A phenylalanine on a strand, with an acidic glutamate as its neighbor, is the landmark of this binding site. The target is a DUF3846 domain-containing protein from Staphylococcaceae, and the design is a 94-residue minibinder. All structures and binding effects here are computed, and none has been tested by experiment.

Target sequence: MSKFLIYDNEKLSLRSVTMKADKEFLKYAYKKLNCDLVEFTSLTPTIDIVADEEGLLKSPIDMNYIYDNETERIIYLTGKLLIVGFENGDVTGLTDEQIEYIKSNVKIDTLPISIFKSLI

Starting binder: NLFEIARRAFEILLSDPKLREAYEQARERAKGRRRRRGSLLLEFGRYAVENASPELRPYALAFYAAVVIAKDGRPTDRAKRILLEVRRRYFREQ

Backbone model:
Amino acid sequence: MSKFLIYDNEKLSLRSVTMKADKEFLKYAYKKLNCDLVEFTSLTPTIDIVADEEGLLKSPIDMNYIYDNETERIIYLTGKLLIVGFENGDVTGLTDEQIEYIKSNVKIDTLPISIFKSLI
Amino acid sequence: NLFEIARRAFEILLSDPKLREAYEQARERAKGRRRRRGSLLLEFGRYAVENASPELRPYALAFYAAVVIAKDGRPTDRAKRILLEVRRRYFREQ
């Protein structure tokens, strides 16, 4: 059993999900994120955020702003997000320490896409 | 908005069969990826900037700039200026 977190950008919720040990991660992620191609973005050396790689092309109405207050890292990703452990080039389940790190240090805000218009 | 500009530019770029084939090939190479690697949209954007016809080059620049801004969080002034130039042309033609 591998534990992950999933962020639902429509419900604005972060919750635990599990993958059975005999399941393939990419098939699991495609189902959870409703896509057929994912990208991996580093939050920390051992924690990745997984999102639809083509989400920007699917007319998103909002954008997730992900901020890590320990590292001051800022990430923008669209759609639902999986948060996973990552070691030796491969996905791992999140440890209890990694989950506590995320809960203590990471803020995810979902903002209307119109807010990014100010960058133009 | 920024992402509508990127989507529209992308659709225009894929009207060219050469660019469409390049995107589909890059997409196939990205399938099955389980690790941190480059970005398909950045990879295609760079390819399109270097390989688009003169007619399509402004859309390649707009697409690439928009993707850079979306993924960087702190876009360069050059990326902003490119995007604004194509936005001006794009929206005025509508």

Each trial makes substitutions in the current lead, the best binder so far, and is judged against it.

## Trial 1: positions 37 and 80

Problem: The binder's Arg37, in a loop, and Lys80, in its fifth helix, make no steady target contact. What follows from changing arginine 37 to asparagine and lysine 80 to arginine?

Solution: Predicted binding is stronger, and both substitutions enter the current lead. Asn37 pairs backbone to backbone with the target's Phe40 and hydrogen bonds to Ser42, including its backbone. Arg80 only grazes the target's Leu119 and Ile120. Fastening the loop to the strand is a plausible explanation, though this trial cannot divide the credit.

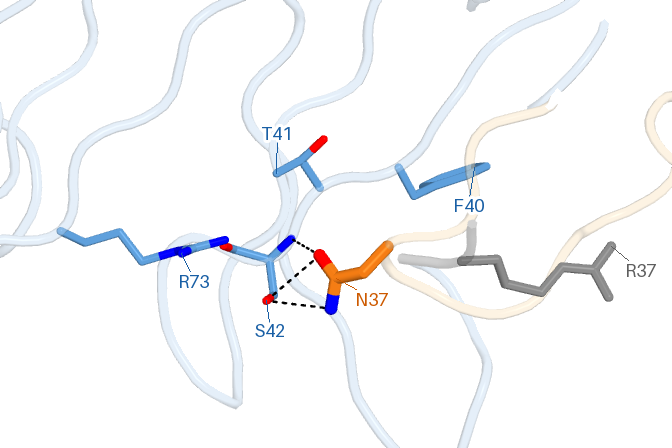
Arginine 37 to asparagine near target Phe40 and Ser42, with the old side chain in gray (overlaid on the new pose), the new one in orange and target residues in blue. In every panel, a dashed line is a polar contact in that particular model; the text follows the consensus of the predictions, so the two can differ.

## Trial 2: position 71

Problem: Lys71, in the binder's fourth helix, forms a salt bridge with the target's Glu39. How does lysine 71 to leucine fare?

Solution: The substitution is predicted to be damaging and is dropped. Leu71 rests against the target's Leu56, but the salt bridge is gone, and the binder's Ala30 loses touch with target Leu37. The new hydrophobic contact apparently cannot replace the charge pair.

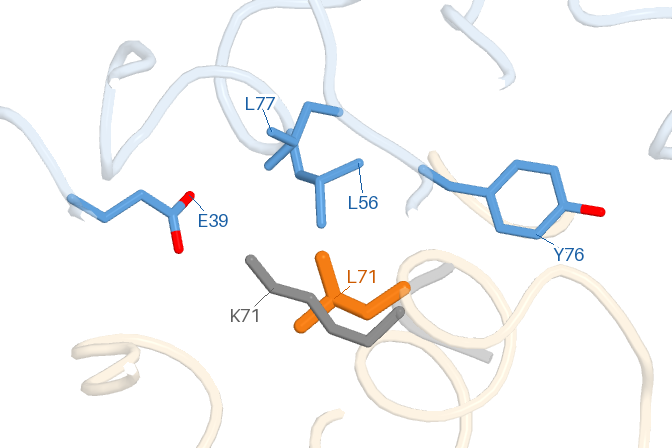
Lysine 71 to leucine, with target Glu39, Leu56 and Tyr76.

## Trial 3: positions 31 and 72

Problem: The binder's Lys31, in the second helix, lies against target Leu37, while Asp72, in the fourth, brushes target Tyr76. What do lysine 31 to arginine and aspartate 72 to threonine do?

Solution: The pair is predicted to be advantageous and is carried forward. Arg31 forms a salt bridge with the target's Asp36 and hydrogen bonds to its backbone, a double role that suits arginine's broad, charged tip. Thr72 still only brushes Tyr76. The new bonds may explain the gain, but removing a negative charge near an acidic target could also contribute.

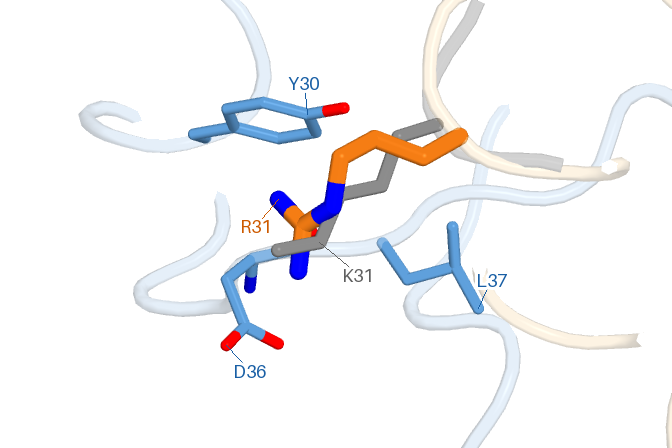
Lysine 31 to arginine, with target Tyr30, Asp36 and Leu37.

## Trial 4: position 37

Problem: The binder's Asn37 hydrogen bonds to the target's Phe40 and Ser42. What is the effect of asparagine 37 to lysine?

Solution: Predicted binding weakens, so Asn37 stays. Lys37 keeps a hydrogen bond to Ser42 but loses the bonds to the target backbone. The binder's Arg34 and Arg36 also shed contacts, although Arg35 gains one with target Phe86. Since the original arginine also lacked those backbone bonds, a short polar residue seems to seat the loop better than a long basic one.

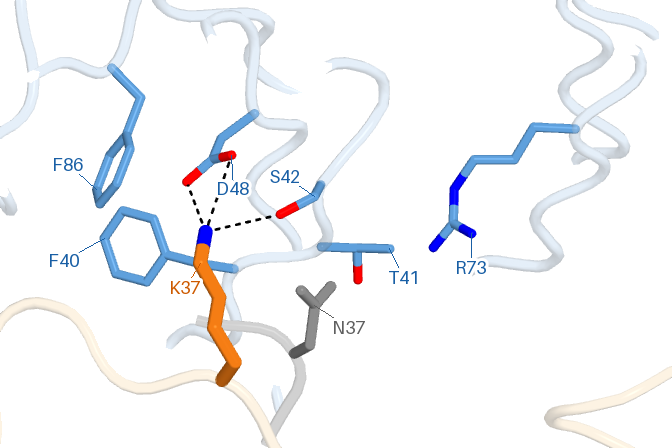
Asparagine 37 to lysine, with target Phe40, Thr41 and Ser42.

## Trial 5: position 34

Problem: Arg34, in the same binder loop, touches the target's Phe40 and Val91 and forms a salt bridge with Asp90. What comes of arginine 34 to methionine?

Solution: The change is predicted to be neutral and is not adopted. Met34 gives up the salt bridge and settles among the target's Phe25, Leu26, Phe40 and Val91. Either the extra packing offsets the loss or the bridge contributes little.

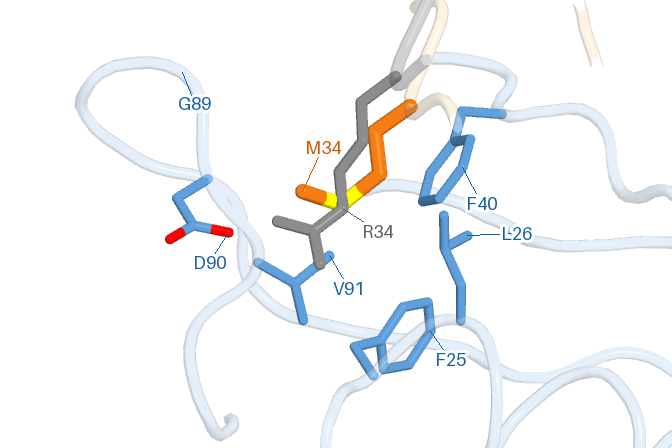
Arginine 34 to methionine, with target Phe25, Leu26, Phe40, Asp90 and Val91.

## Trial 6: positions 72 and 80

Problem: The binder's Thr72 skims target Tyr76, and Arg80 now leans on target Ile120. How does the design respond to threonine 72 to tryptophan with arginine 80 to tyrosine?

Solution: Together they are predicted to be deleterious, and both are discarded. Trp72 still only skims Tyr76, and Tyr80 leans on Ile120 as arginine does. Some loop contacts shift, but the contacts do not clearly explain the decline or single out either ring.

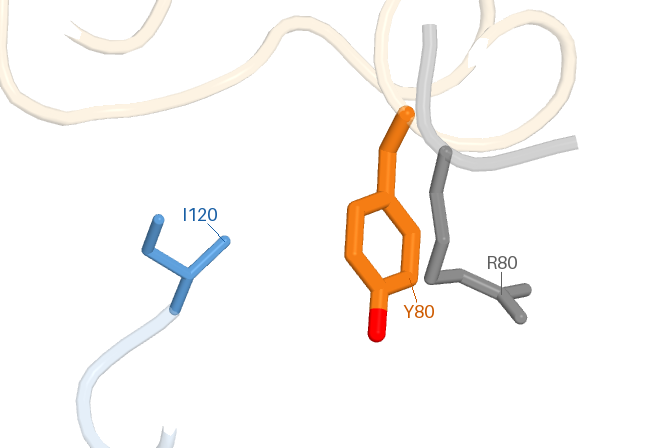
Arginine 80 to tyrosine, with target Ile120.

## Trial 7: position 34

Problem: The current lead retains Arg34, with its contacts to target Phe40, Val91 and Asp90. What about arginine 34 to asparagine?

Solution: Predicted binding is about the same, and arginine remains. Asn34 touches only the target's Phe40. With neither the salt bridge nor methionine's wider packing, it does as well as both, suggesting that the bridge to Asp90 is dispensable.

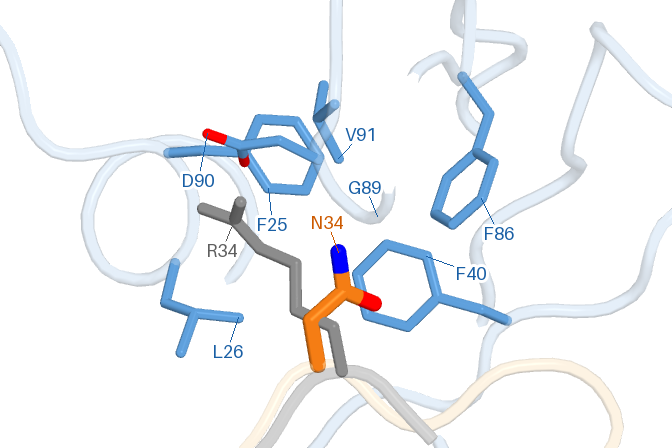
Arginine 34 to asparagine, with target Phe40, Asp90 and Val91.

## Trial 8: position 23

Problem: Tyr23, in the binder's second helix, hydrogen bonds to the target's Glu54. Where does tyrosine 23 to alanine leave the design?

Solution: It leaves predicted binding weaker, so tyrosine is kept. Ala23 makes no steady target contact, though the binder's Leu40 now touches Glu54. The likely cost is the loss of a hydroxyl held out toward the carboxylate, perhaps along with the ring's bulk.

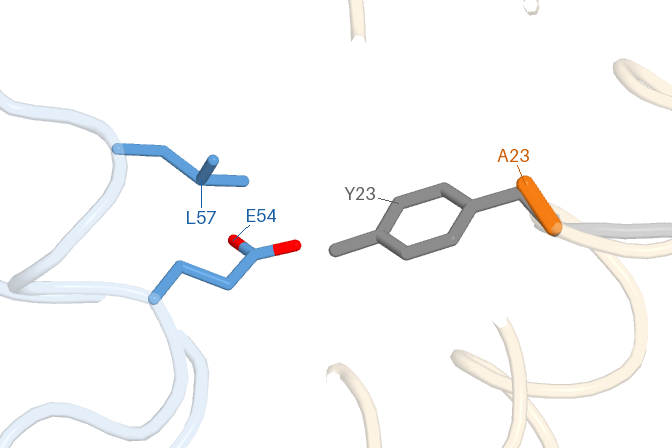
Tyrosine 23 to alanine, with target Glu54 and Leu57.

## Trial 9: positions 71 and 80

Problem: The binder's Lys71 pairs with target Glu39, and Arg80 contacts target Ile120. What results from lysine 71 to histidine plus arginine 80 to glutamine?

Solution: The combination is predicted to be damaging and is set aside. His71 makes only glancing contact with the target's Glu39, Leu56 and Tyr76, and Gln80 just reaches Leu119. Histidine is shorter than lysine and mostly uncharged, so the lost salt bridge is a likely cause, as in trial 2, but Gln80 may share the blame.

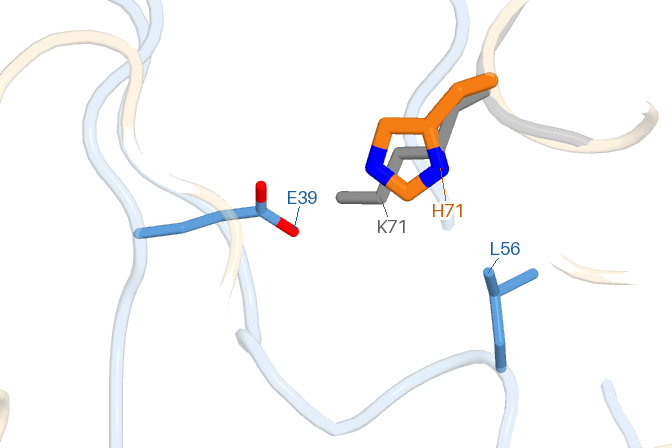
Lysine 71 to histidine, with target Glu39 and Leu56.

## Trial 10: position 34

Problem: The binder's Arg34 still contacts target Phe40, Val91 and Asp90. How does arginine 34 to proline compare?

Solution: Proline is predicted to be beneficial and joins the current lead. It sits against the target's Leu26 and Phe40. The binder's Arg35 now pairs its backbone with that of Phe40, while Arg36 gains packing on Phe40 and a hydrogen bond to Ser42 but releases the backbones of target Thr44 and Pro45. Methionine reaches Leu26 and Phe40 without a predicted gain, so proline's advantage probably lies in restricting the loop to a shape that fits the strand.

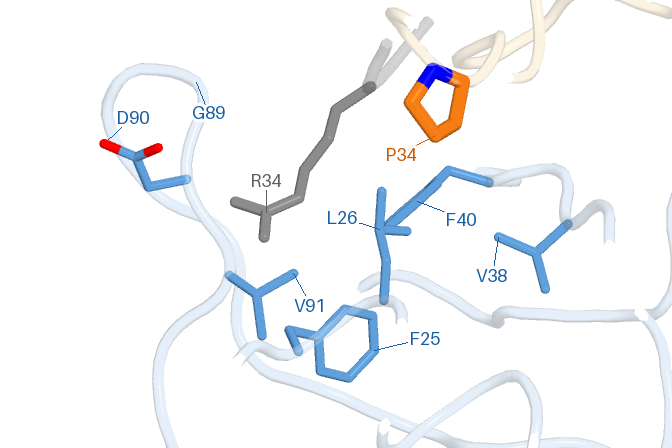
Arginine 34 to proline, with target Leu26, Val38 and Phe40.

## Trial 11: position 21

Problem: Glu21, in the binder's second helix, has no steady target contact. What does glutamate 21 to alanine do?

Solution: It is predicted to be tolerated, with no gain, and is not retained. Ala21 also stays clear of the target, and both residues suit a helix, which probably explains the indifference.

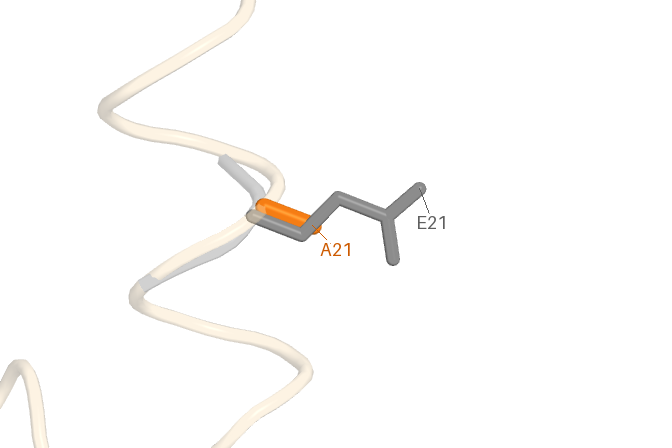
Glutamate 21 to alanine, with no target residue near enough to draw.

## Trial 12: positions 30 and 71

Problem: The binder's Ala30 touches target Leu37, and Lys71 pairs with target Glu39. What follows from alanine 30 to glutamine and lysine 71 to arginine?

Solution: Predicted binding hardly moves, and the current lead stands. Arg71 preserves the salt bridge. Gln30 lies against the target's Leu37 and Glu53 and hydrogen bonds to Glu53 and the Val38 backbone. Elsewhere, the binder's Arg36 gains contacts while Arg35 loses its backbone bond to target Phe40, so gains and losses may cancel.

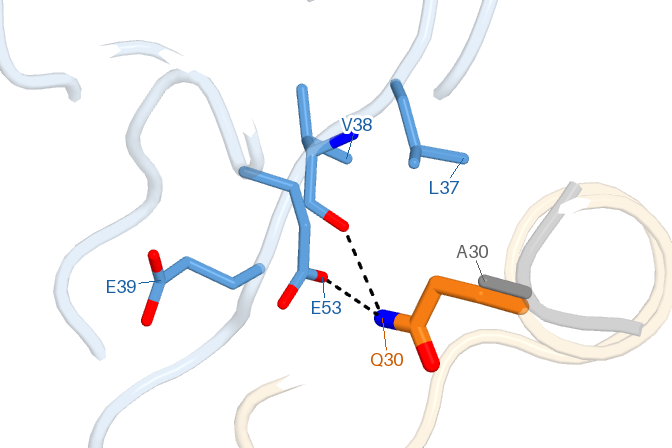
Alanine 30 to glutamine, with target Leu37, Val38 and Glu53.

## Trial 13: positions 20 and 71

Problem: Arg20, in the binder's second helix, makes no steady target contact, while Lys71 bridges to target Glu39. How do arginine 20 to alanine and lysine 71 to arginine fare?

Solution: The predicted effect is neutral, and neither is kept. Ala20 stays out of the interface, and Arg71 again pairs with Glu39. Either long, positive side chain appears to serve there.

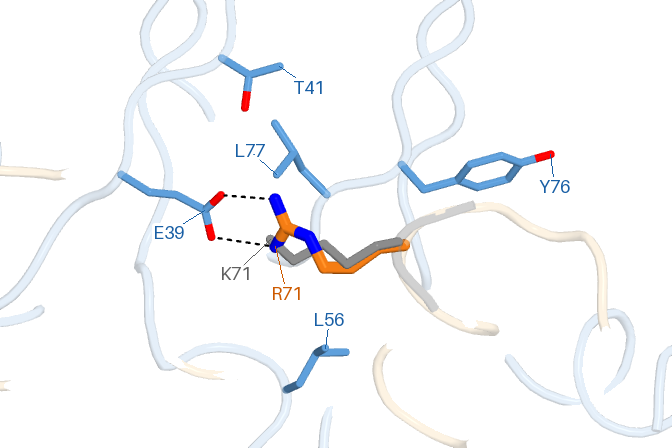
Lysine 71 to arginine, with target Glu39, Leu56 and Tyr76.

## Trial 14: positions 4 and 35

Problem: Glu4, in the binder's first helix, grazes target Ser59, and Arg35 bonds through its backbone to target Phe40. What happens with glutamate 4 to leucine and arginine 35 to lysine?

Solution: The pair is predicted to be tolerated but no better, and is left behind. Leu4 makes no steady contact, and Lys35 only brushes Phe40. The binder's Arg7 and Ala30 lose packing, while Arg36 trades target Phe40 for Thr44, Pro45 and Asp48, which may compensate. The backbone bond at position 35 therefore seems not to be essential.

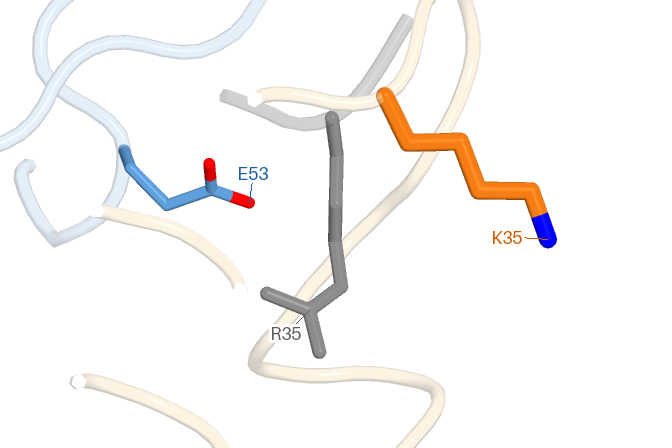
Arginine 35 to lysine, with target Glu53.

## Trial 15: positions 27 and 71

Problem: Arg27, in the binder's second helix, forms salt bridges with target Asp36 and Glu54 and lies against Leu37, while Lys71 pairs with target Glu39. What is the effect of arginine 27 to tyrosine with lysine 71 to tryptophan?

Solution: Predicted binding is weaker, and both are rejected. Tyr27 keeps the packing on Leu37 and Glu54, and Trp71 merely skims the target's Glu39 and Tyr76. Neither ring can form a salt bridge, which probably explains the decline, though their shares cannot be separated.

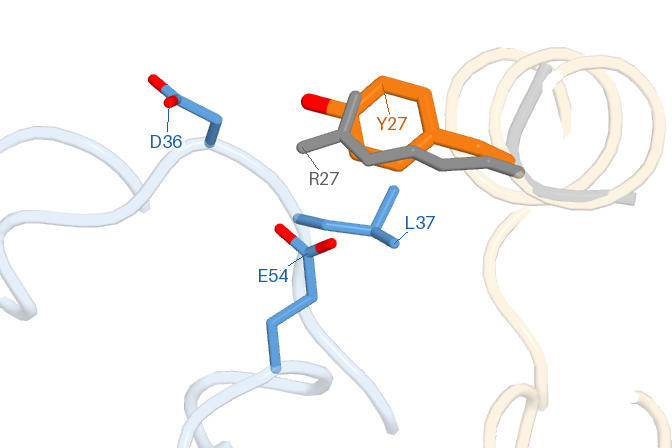
Arginine 27 to tyrosine, with target Asp36, Leu37 and Glu54.

## Trial 16: positions 40 and 42

Problem: In the binder's third helix, Leu40 rests on target Glu53 and hydrogen bonds to it through the backbone, while Leu42 has no steady target contact. What do leucine 40 to methionine and leucine 42 to alanine bring?

Solution: They are predicted to be neutral and are not carried forward. Met40 keeps the Glu53 contacts and also reaches the target's Leu37 and Glu54, while Ala42 stays away. The hydrogen bond comes from the binder's backbone, which may be why the side chain can vary.

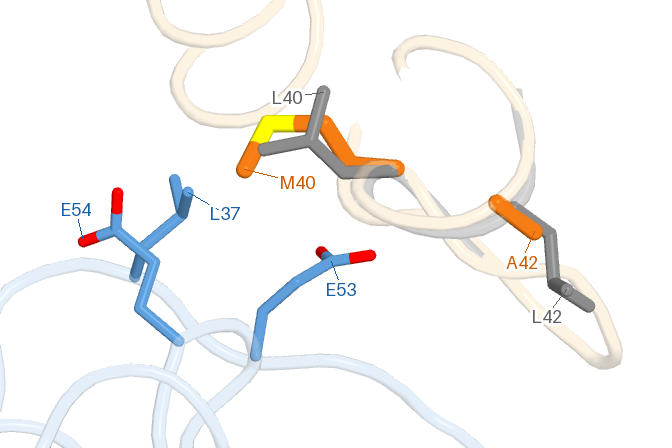
Leucine 40 to methionine and leucine 42 to alanine, with target Leu37, Glu53 and Glu54.

## The resulting design

The best design is the lead from trial 10, carrying Arg31, Pro34, Asn37, Thr72 and Arg80. Its predicted binding is far stronger than the starting binder's, and its interface is modeled with confidence.

Final binder: NLFEIARRAFEILLSDPKLREAYEQARERARGRPRRNGSLLLEFGRYAVENASPELRPYALAFYAAVVIAKTGRPTDRARRILLEVRRRYFREQ

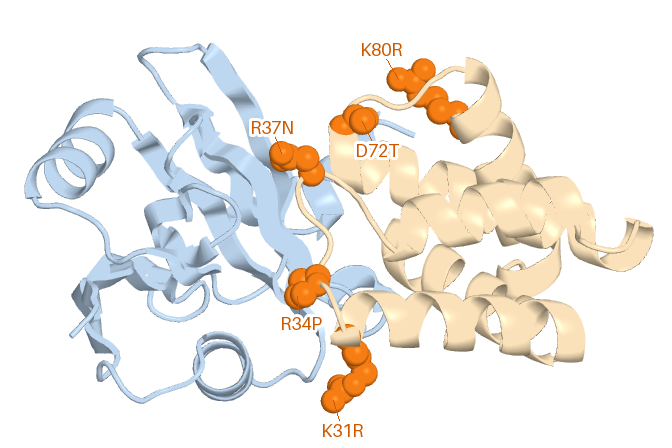
The final complex, with the target in pale blue, the binder in pale orange and the side chains that differ from the start as orange spheres.

## What this target wants

The predictions favor a binder loop fitted against the target's strand at Phe40 and Ser42, with a rigid proline at binder position 34 and a short, polar asparagine at 37. Between them, Arg36 reaches the target's Asp48 and Phe86.

They also favor complementary partners for the target's acidic residues: lysine or arginine at binder position 71 for Glu39, and tyrosine at 23 for Glu54. Arginines at 27 and 31 engage the target around Asp36, though each is tested only alongside another substitution.

In the models, the binder's Phe3, Phe10, Leu41 and Ala70 cover a hydrophobic patch around target Leu56 and Leu57, and Arg80 meets Leu119 and Ile120. Those hydrophobic binder residues are never varied, so their importance is inferred from contacts alone.

The predictions argue against uncharged residues at binder position 71, long basic ones at 37 and trimming Tyr23 to alanine. Both pairs of aromatic substitutions are also predicted to be damaging, and extra contacts alone, as with Met34, Gln30 and Met40, bring no predicted gain.